Designing a minibinder for an Rha family transcriptional regulator

How can a small helical protein cover a surface where greasy side chains sit beside charges and exposed backbone? Burying the first is generally favorable, but burying the others is costly unless they find partners. That is the problem posed by this site on an Rha family transcriptional regulator from Aquitalea sp. USM4.

The target sequence, possibly one domain of the protein: MEPIDKAISLAGNPTRLAKLVGLSQPTVRAWKLREKRIEADNVLKVSAALGYQVTPHELRPDIYPFETDAIPHEFREVLKEGK

The 94-residue starting binder: MSAEERRRFAERLARAYERVVERSEAREAAGEMRGILREMRRRVRDRELRGYIRILERMARRRLEKADDVAAAGLILMALVVARKLERAYERAQ

Backbone model:
């Protein structure tokens, strides 16, 4: 499953993800349809809204090259068991 | 703790998430989540899962002072991960 599909699924649907992070639904739909890549400015907010279950690295590995980049330490501890 | 109790925590947390995403009730949902986490901590005996619950309680106290929707949603969805781990632990014990 691609990271953006996982993010949308965790939020519930494209409308819910958009609403949570203050973006338009067409913006999130464009990500879902692979018409546009998630913008750098939106990566951290989207990841945070999902409790980092989709990481900044997964969303934009070109910007966040390490798996734990930009994940607060406390979240890393809770997510660790899933690996 | 029964399978129904474990499912109830996840269902209650899912409803708290709905309060945030559908109604922008981050402060109310965060309070609800903290209460659910406290109940989980009292009833869960597994040392590792208790550790996760305590981390989430601390994060809720530190990060939800302003009750922003992003922070509330993220923490509630993480609490759901822990609640679902409880559910799976019960299933494996059978």
């Amino acid at each position: 499953m691609e990271p953006i599909d996982k993010a949308i699924s965790l939020a519930g649907n494209p409308t819910r993800l958009a609403k949570l992070v203050g973006l338009s639904q067409p913006t999130v739909r464009a990500w879902k349809l692979r018409e546009k890549r998630i913008e750098a400015d939106n990566v951290l907010k989207v990841s945070a809204a999902l409790g980092y279950q989709v990481t900044p690295h997964e969303l934009r590995p070109d910007i966040y090259p390490f798996e734990t980049d930009a994940i607060p330490h406390e979240f890393r501890e809770v997510l660790k068991e899933g690996k | 703790m029964s399978a129904e109790e474990r499912r109830r925590f996840a269902e209650r947390l899912a409803r708290a998430y709905e309060r945030v995403v559908e109604r922008s009730e981050a402060r109310e949902a965060a309070g609800e989540m903290r209460g659910i986490l406290r109940e989980m901590r009292r009833r869960v005996r597994d040392r590792e899962l208790r550790g996760y619950i305590r981390i989430l309680e601390r994060m809720a106290r530190r990060r939800l002072e302003k009750a922003d929707d992003v922070a509330a949603a993220g923490l509630i969805l993480m609490a759901l991960v822990v609640a679902r781990k409880l559910e799976r632990a019960y299933e494996r014990a059978q």

All structures and binding outcomes here are computed, and none has been measured.

The binder meets the target with helices 1, 3 and 4. In each round, a script edits the current lead, initially the starting binder, and the variant is compared with it. Edits are always to the binder.

1. What happens when V21Q and I55K are made together? V21, in helix 1, rests against target R16 and L20, and I55, in helix 3, against target E77 and V78. The variant is predicted to bind far worse, and no reliable complex emerges. Putting polar groups against greasy surface may be the cause, but neither edit can be singled out.

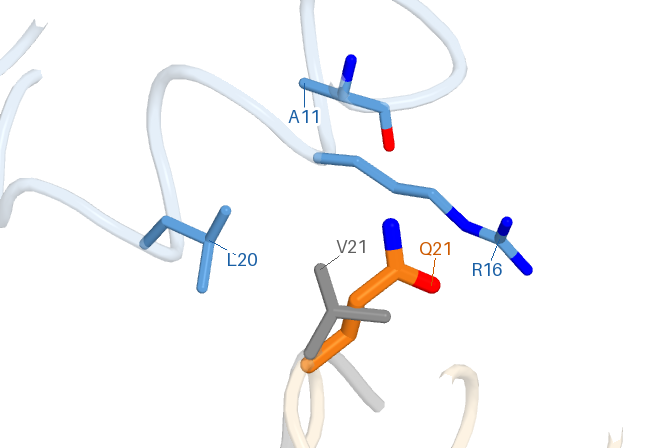
V21Q laid onto the earlier design's pose near target A11, R16 and L20, with the old side chain gray, the new one orange and target residues blue. Only one of the repeated predictions is pictured each time, with dashes for its possible hydrogen bonds; the text follows the consensus of the predictions, so the two can differ.

2. How does V21M fare alongside R58V? V21 touches target R16 and L20, while R58, in helix 3, only grazes target E74. Predicted binding is much worse. M21 trades L20 for target K19, V58 makes no lasting contact, and the salt bridges from binder E22 to K19 and binder R62 to E74 disappear. Either edit could have unsettled these pairs.

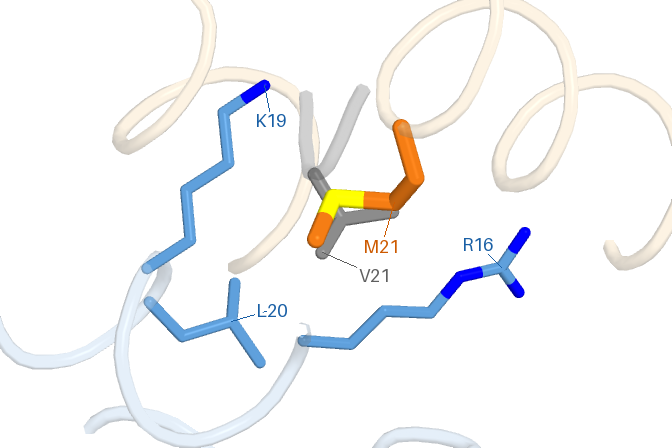
V21M beside target R16, K19 and L20.

3. What does L77A do in helix 4? The leucine leans on target L50. With alanine, the binder is predicted to bind worse. A77 still touches L50, but binder Y17 moves its hydrogen bond from the backbone of target A11 to that of A49, and binder E22 loses target K19. The smaller side chain may leave room for helix 1 to shift.

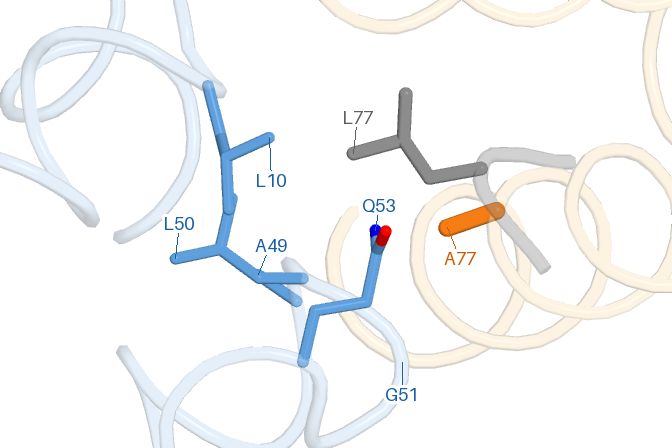
L77A among target L10, A49, L50, G51 and Q53.

4. And L77F, which puts a ring where leucine meets target L50? This variant is predicted to bind worse. F77 reaches target L10 and Q53 as well as L50, but binder Y17 again leaves target A11, and binder V21 loses target R16. The added bulk seems to come at the expense of helix 1.

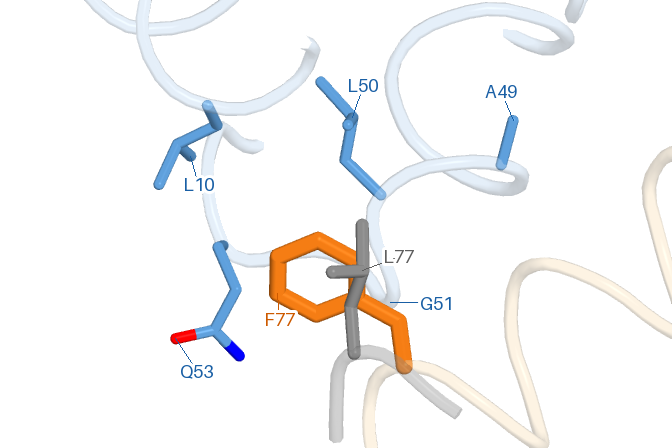
L77F with target L10, L50 and Q53.

5. What about L77Q, a polar replacement for the leucine on target L50? The model expects better binding, and this becomes the current lead. Q77 keeps L50 and hydrogen bonds to target Q53 and the backbone of target L10, although binder Y52 loses target E81. Glutamine probably suits a spot that offers both greasy surface and polar partners.

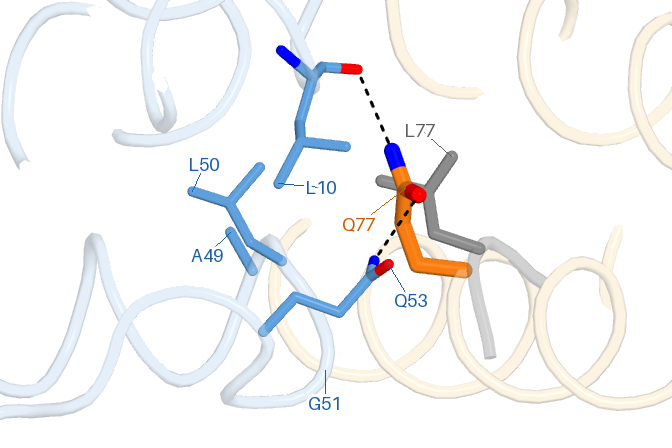
L77Q near target L10, L50 and Q53.

6. How does helix 1 respond to E18H with E22F? Both glutamates form salt bridges with target R16, and E22 also pairs with target K19. The pair of edits is predicted to bind much worse, with no dependable placement on the target. Removing negative charge opposite a positive patch is the likely cause, though each edit's share is unknown.

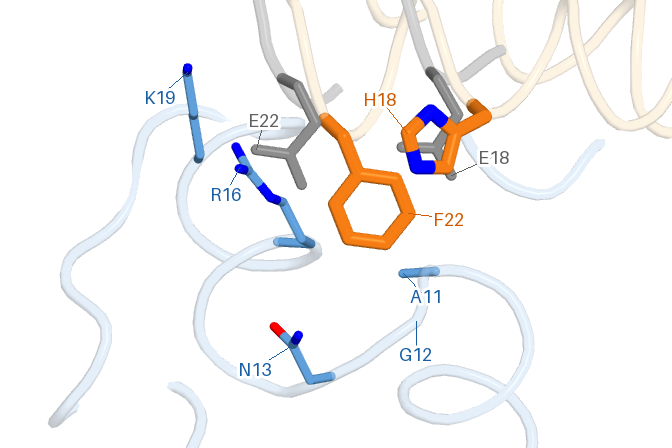
E18H and E22F near target A11, N13, R16 and K19.

7. What follows from Y17F in helix 1? The tyrosine lies against target A11 and hydrogen bonds to its backbone. Without the hydroxyl, the design is predicted to bind better and takes over as the current lead. F17 contacts both A11 and target L20, while binder Q77 loses its bond to target L10. A nonpolar ring may settle more easily here, with no hydroxyl to satisfy.

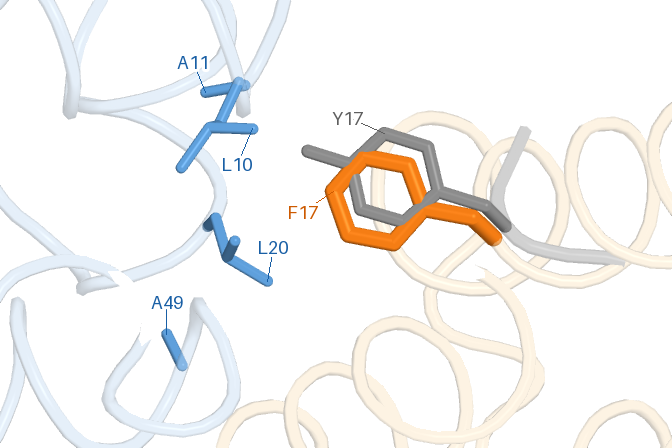
Y17F beside target L10, A11, L20 and A49.

8. Where does Q77Y take the design? Q77 now touches target L50 and hydrogen bonds to target Q53. Binding is predicted to be far worse. Y77 touches both but forms no hydrogen bond, and binder F17 comes away from target A11 and L20. As in round 4, a ring here appears to displace helix 1.

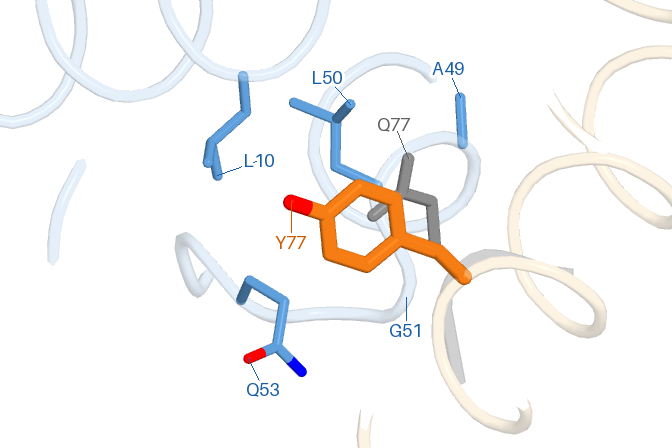
Q77Y among target L10, L50 and Q53.

9. What is the effect of V70Y in helix 4? The valine sits against target K45, A48 and A49. The tyrosine version is predicted to bind far worse, and its position on the target is uncertain. Alanines allow a close approach, which probably leaves too little space for a ring.

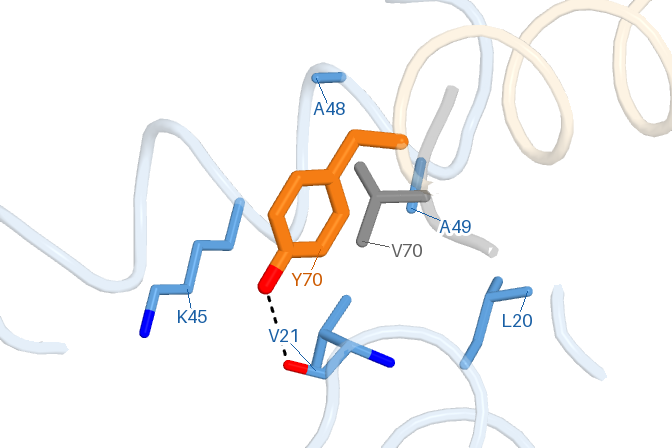
V70Y near target K45, A48 and A49.

10. How does A73P behave, a turn further along helix 4? A73 touches target L20. Predicted binding becomes much worse, and no convincing complex is found. Proline lacks the backbone NH that a helix uses, so it may distort the stretch where neighboring binder G74 bonds to the backbone of target A49.

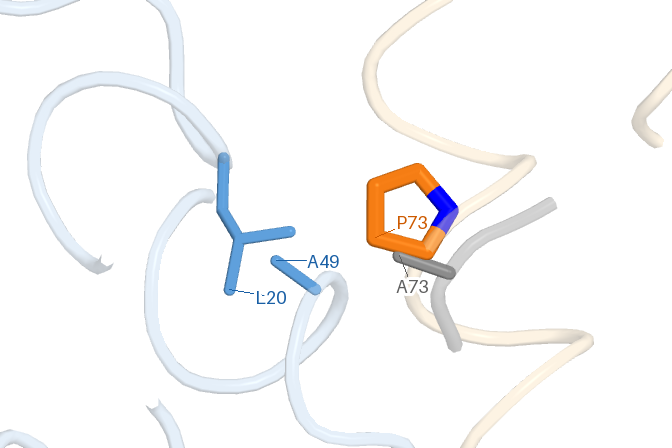
A73P with target L20 and A49.

11. What comes of combining V21L and R63K? V21 contacts target R16 and L20, and R63, in helix 3, brushes target P72, E74 and F75. Together they are predicted to bind far worse. L21 retains only L20, K63 has no steady partner, and binder F17 and I55 lose hydrophobic contacts. The interface seems to loosen widely, and either substitution could be responsible.

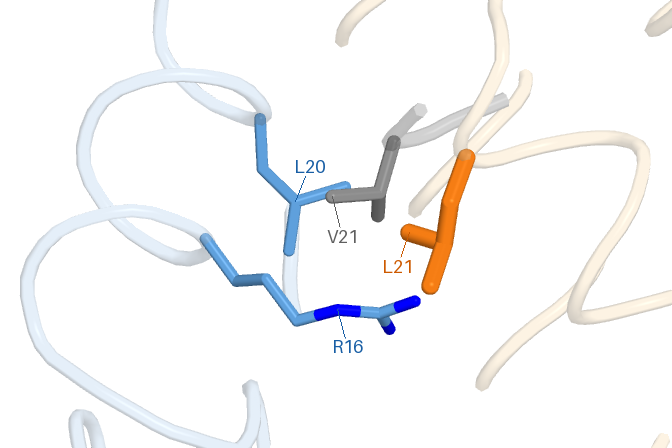
V21L beside target R16 and L20.

12. What does V21Y do on its own, replacing the valine against target R16 and L20? It is predicted to bind worse. Y21 touches and hydrogen bonds to R16 but gives up L20, and binder E18 loses its salt bridge to R16. Compact valine may be better at reaching both target residues without disturbing their other partners.

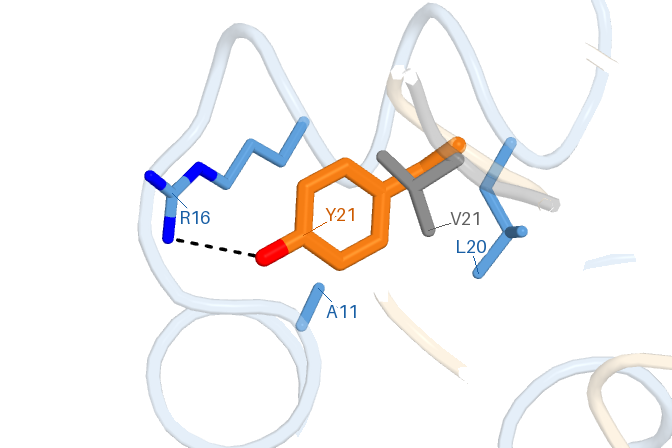
V21Y near target A11, R16 and L20.

13. How does V81Q play out in helix 4? The valine rests on target Q53. The prediction is for worse binding. Q81 still touches Q53 without hydrogen bonding to it, while binder Q77 loses its own bond to Q53 and binder F17 loses target L20. The new amide may disrupt an existing pairing and offer little in return.

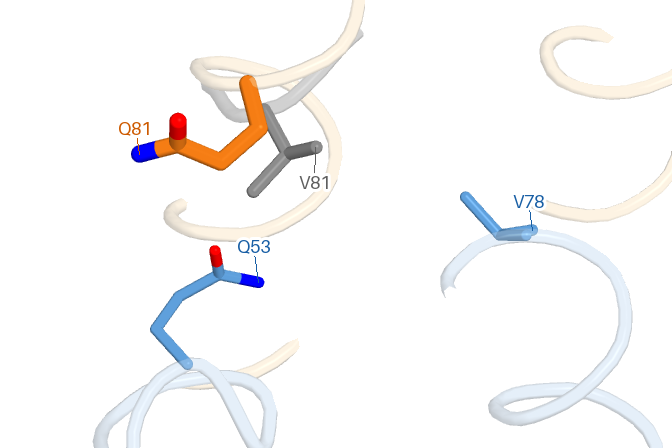
V81Q with target Q53 and V78.

14. What changes with M78L, also in helix 4? The methionine spans target G51, F75, V78 and L79. Leucine is predicted to bind better, giving a new current lead. L78 drops G51 but keeps the hydrophobic residues, and binder V81 gains target L79. A branched, less flexible side chain plausibly fits this cluster more snugly.

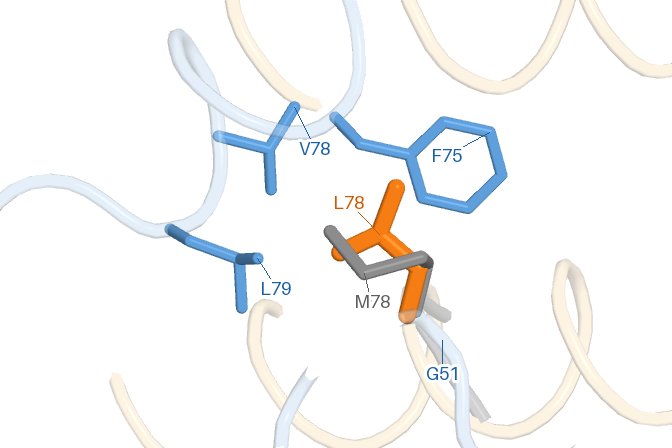
M78L among target G51, F75, V78 and L79.

15. What does F17A mean for helix 1? The phenylalanine covers target A11 and L20. The variant is predicted to bind much worse and has no trustworthy binding orientation. Taken with round 7, this suggests that the ring supplies the important contact and the hydroxyl is dispensable.

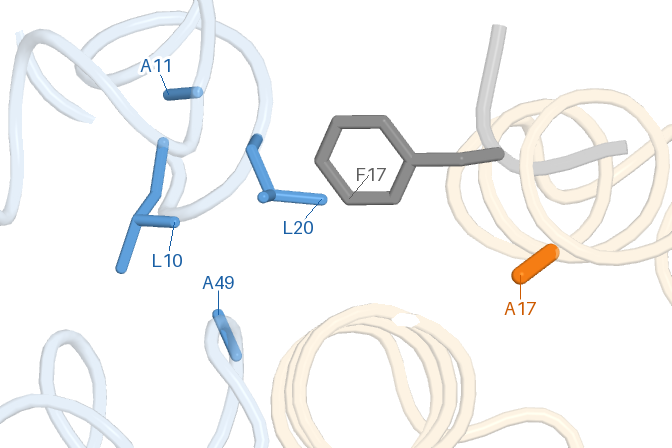
F17A laid onto the earlier design's pose near target L10, A11, L20 and A49.

16. How does E18D compare? E18 forms a salt bridge with target R16. Predicted binding is about the same, so the current lead keeps its glutamate. D18 makes the same bridge, suggesting that either length of acidic side chain can reach the flexible arginine.

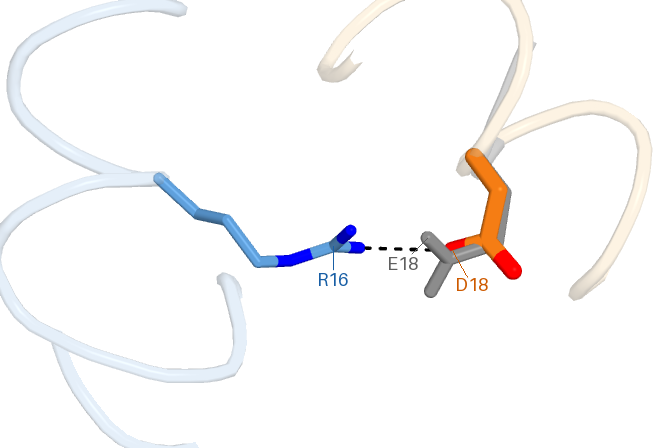
E18D facing target R16.

17. What results from M33L with Y52N? M33, in helix 2, has no regular contact with the target, and Y52, in helix 3, touches target V78. The combination is predicted to bind better, and both edits enter the current lead. L33 stays clear of the target and N52 keeps V78. Binder Q77 regains the backbone of target L10, while binder R58 loses a salt bridge to target E74. These contacts do not clearly explain the gain or assign it to either edit.

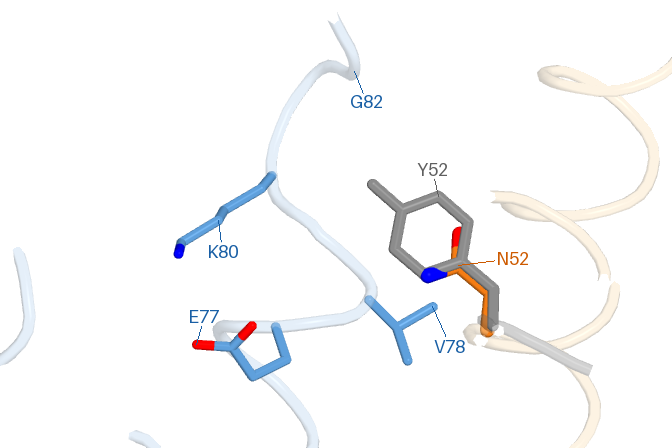
Y52N near target E77, V78, K80 and G82.

18. What about L75S in helix 4? The leucine lies against target F75. With serine, the design is predicted to bind worse. S75 makes no sustained contact, binder M59 loses target E74, and binder Q77 loses its bond to target L10. Serine is probably too short and polar to cover the aromatic ring.

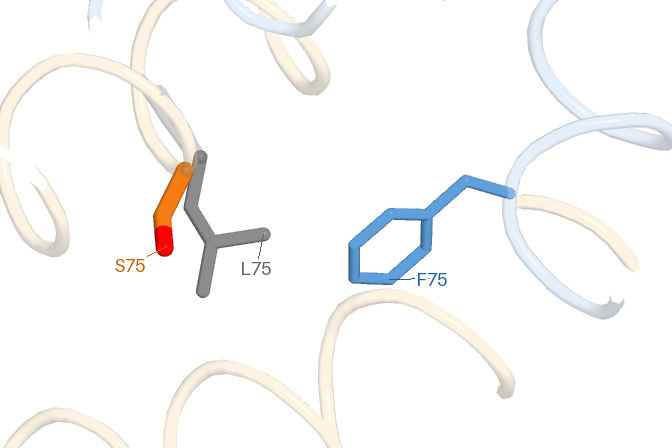
L75S beside target F75.

The best design is the one from round 17, carrying Y17F, M33L, Y52N, L77Q and M78L. It is predicted to bind far better than the starting binder, with a confidently modelled interface.

Its sequence: MSAEERRRFAERLARAFERVVERSEAREAAGELRGILREMRRRVRDRELRGNIRILERMARRRLEKADDVAAAGLIQLALVVARKLERAYERAQ

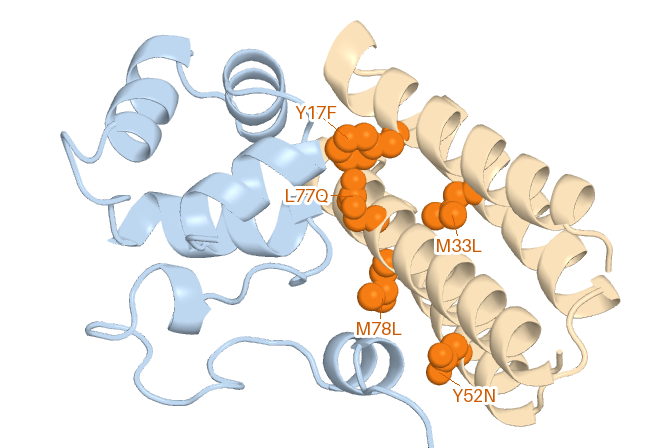
The final complex, with the target pale blue, the binder pale orange and side chains that differ from the start as orange spheres.

What does this target want from a binder? The predictions favor nonpolar cover in two regions. At target A11 and L20, that means phenylalanine at binder position 17, with compact V21 alongside. At target F75, V78 and L79, it means leucines at binder 75 and 78, flanked by I55, M59 and V81. Between the regions, glutamine at binder 77 is preferred, touching target L50 while bonding to Q53 and the L10 backbone.

Around these regions, the favored design matches charges. Binder E22 faces target R16 and K19, binder R62 and R63 face target E74, and binder R88 pairs with target E81. Either acid serves at binder 18. Small binder residues V70, A73 and G74 let helix 4 lie close to target A49.

Among binder positions, the predictions argue against rings at 21, 70 or 77, proline at 73, alanine at 17 or 77, serine at 75, glutamine at 81, and removing the acids at 18 and 22 together.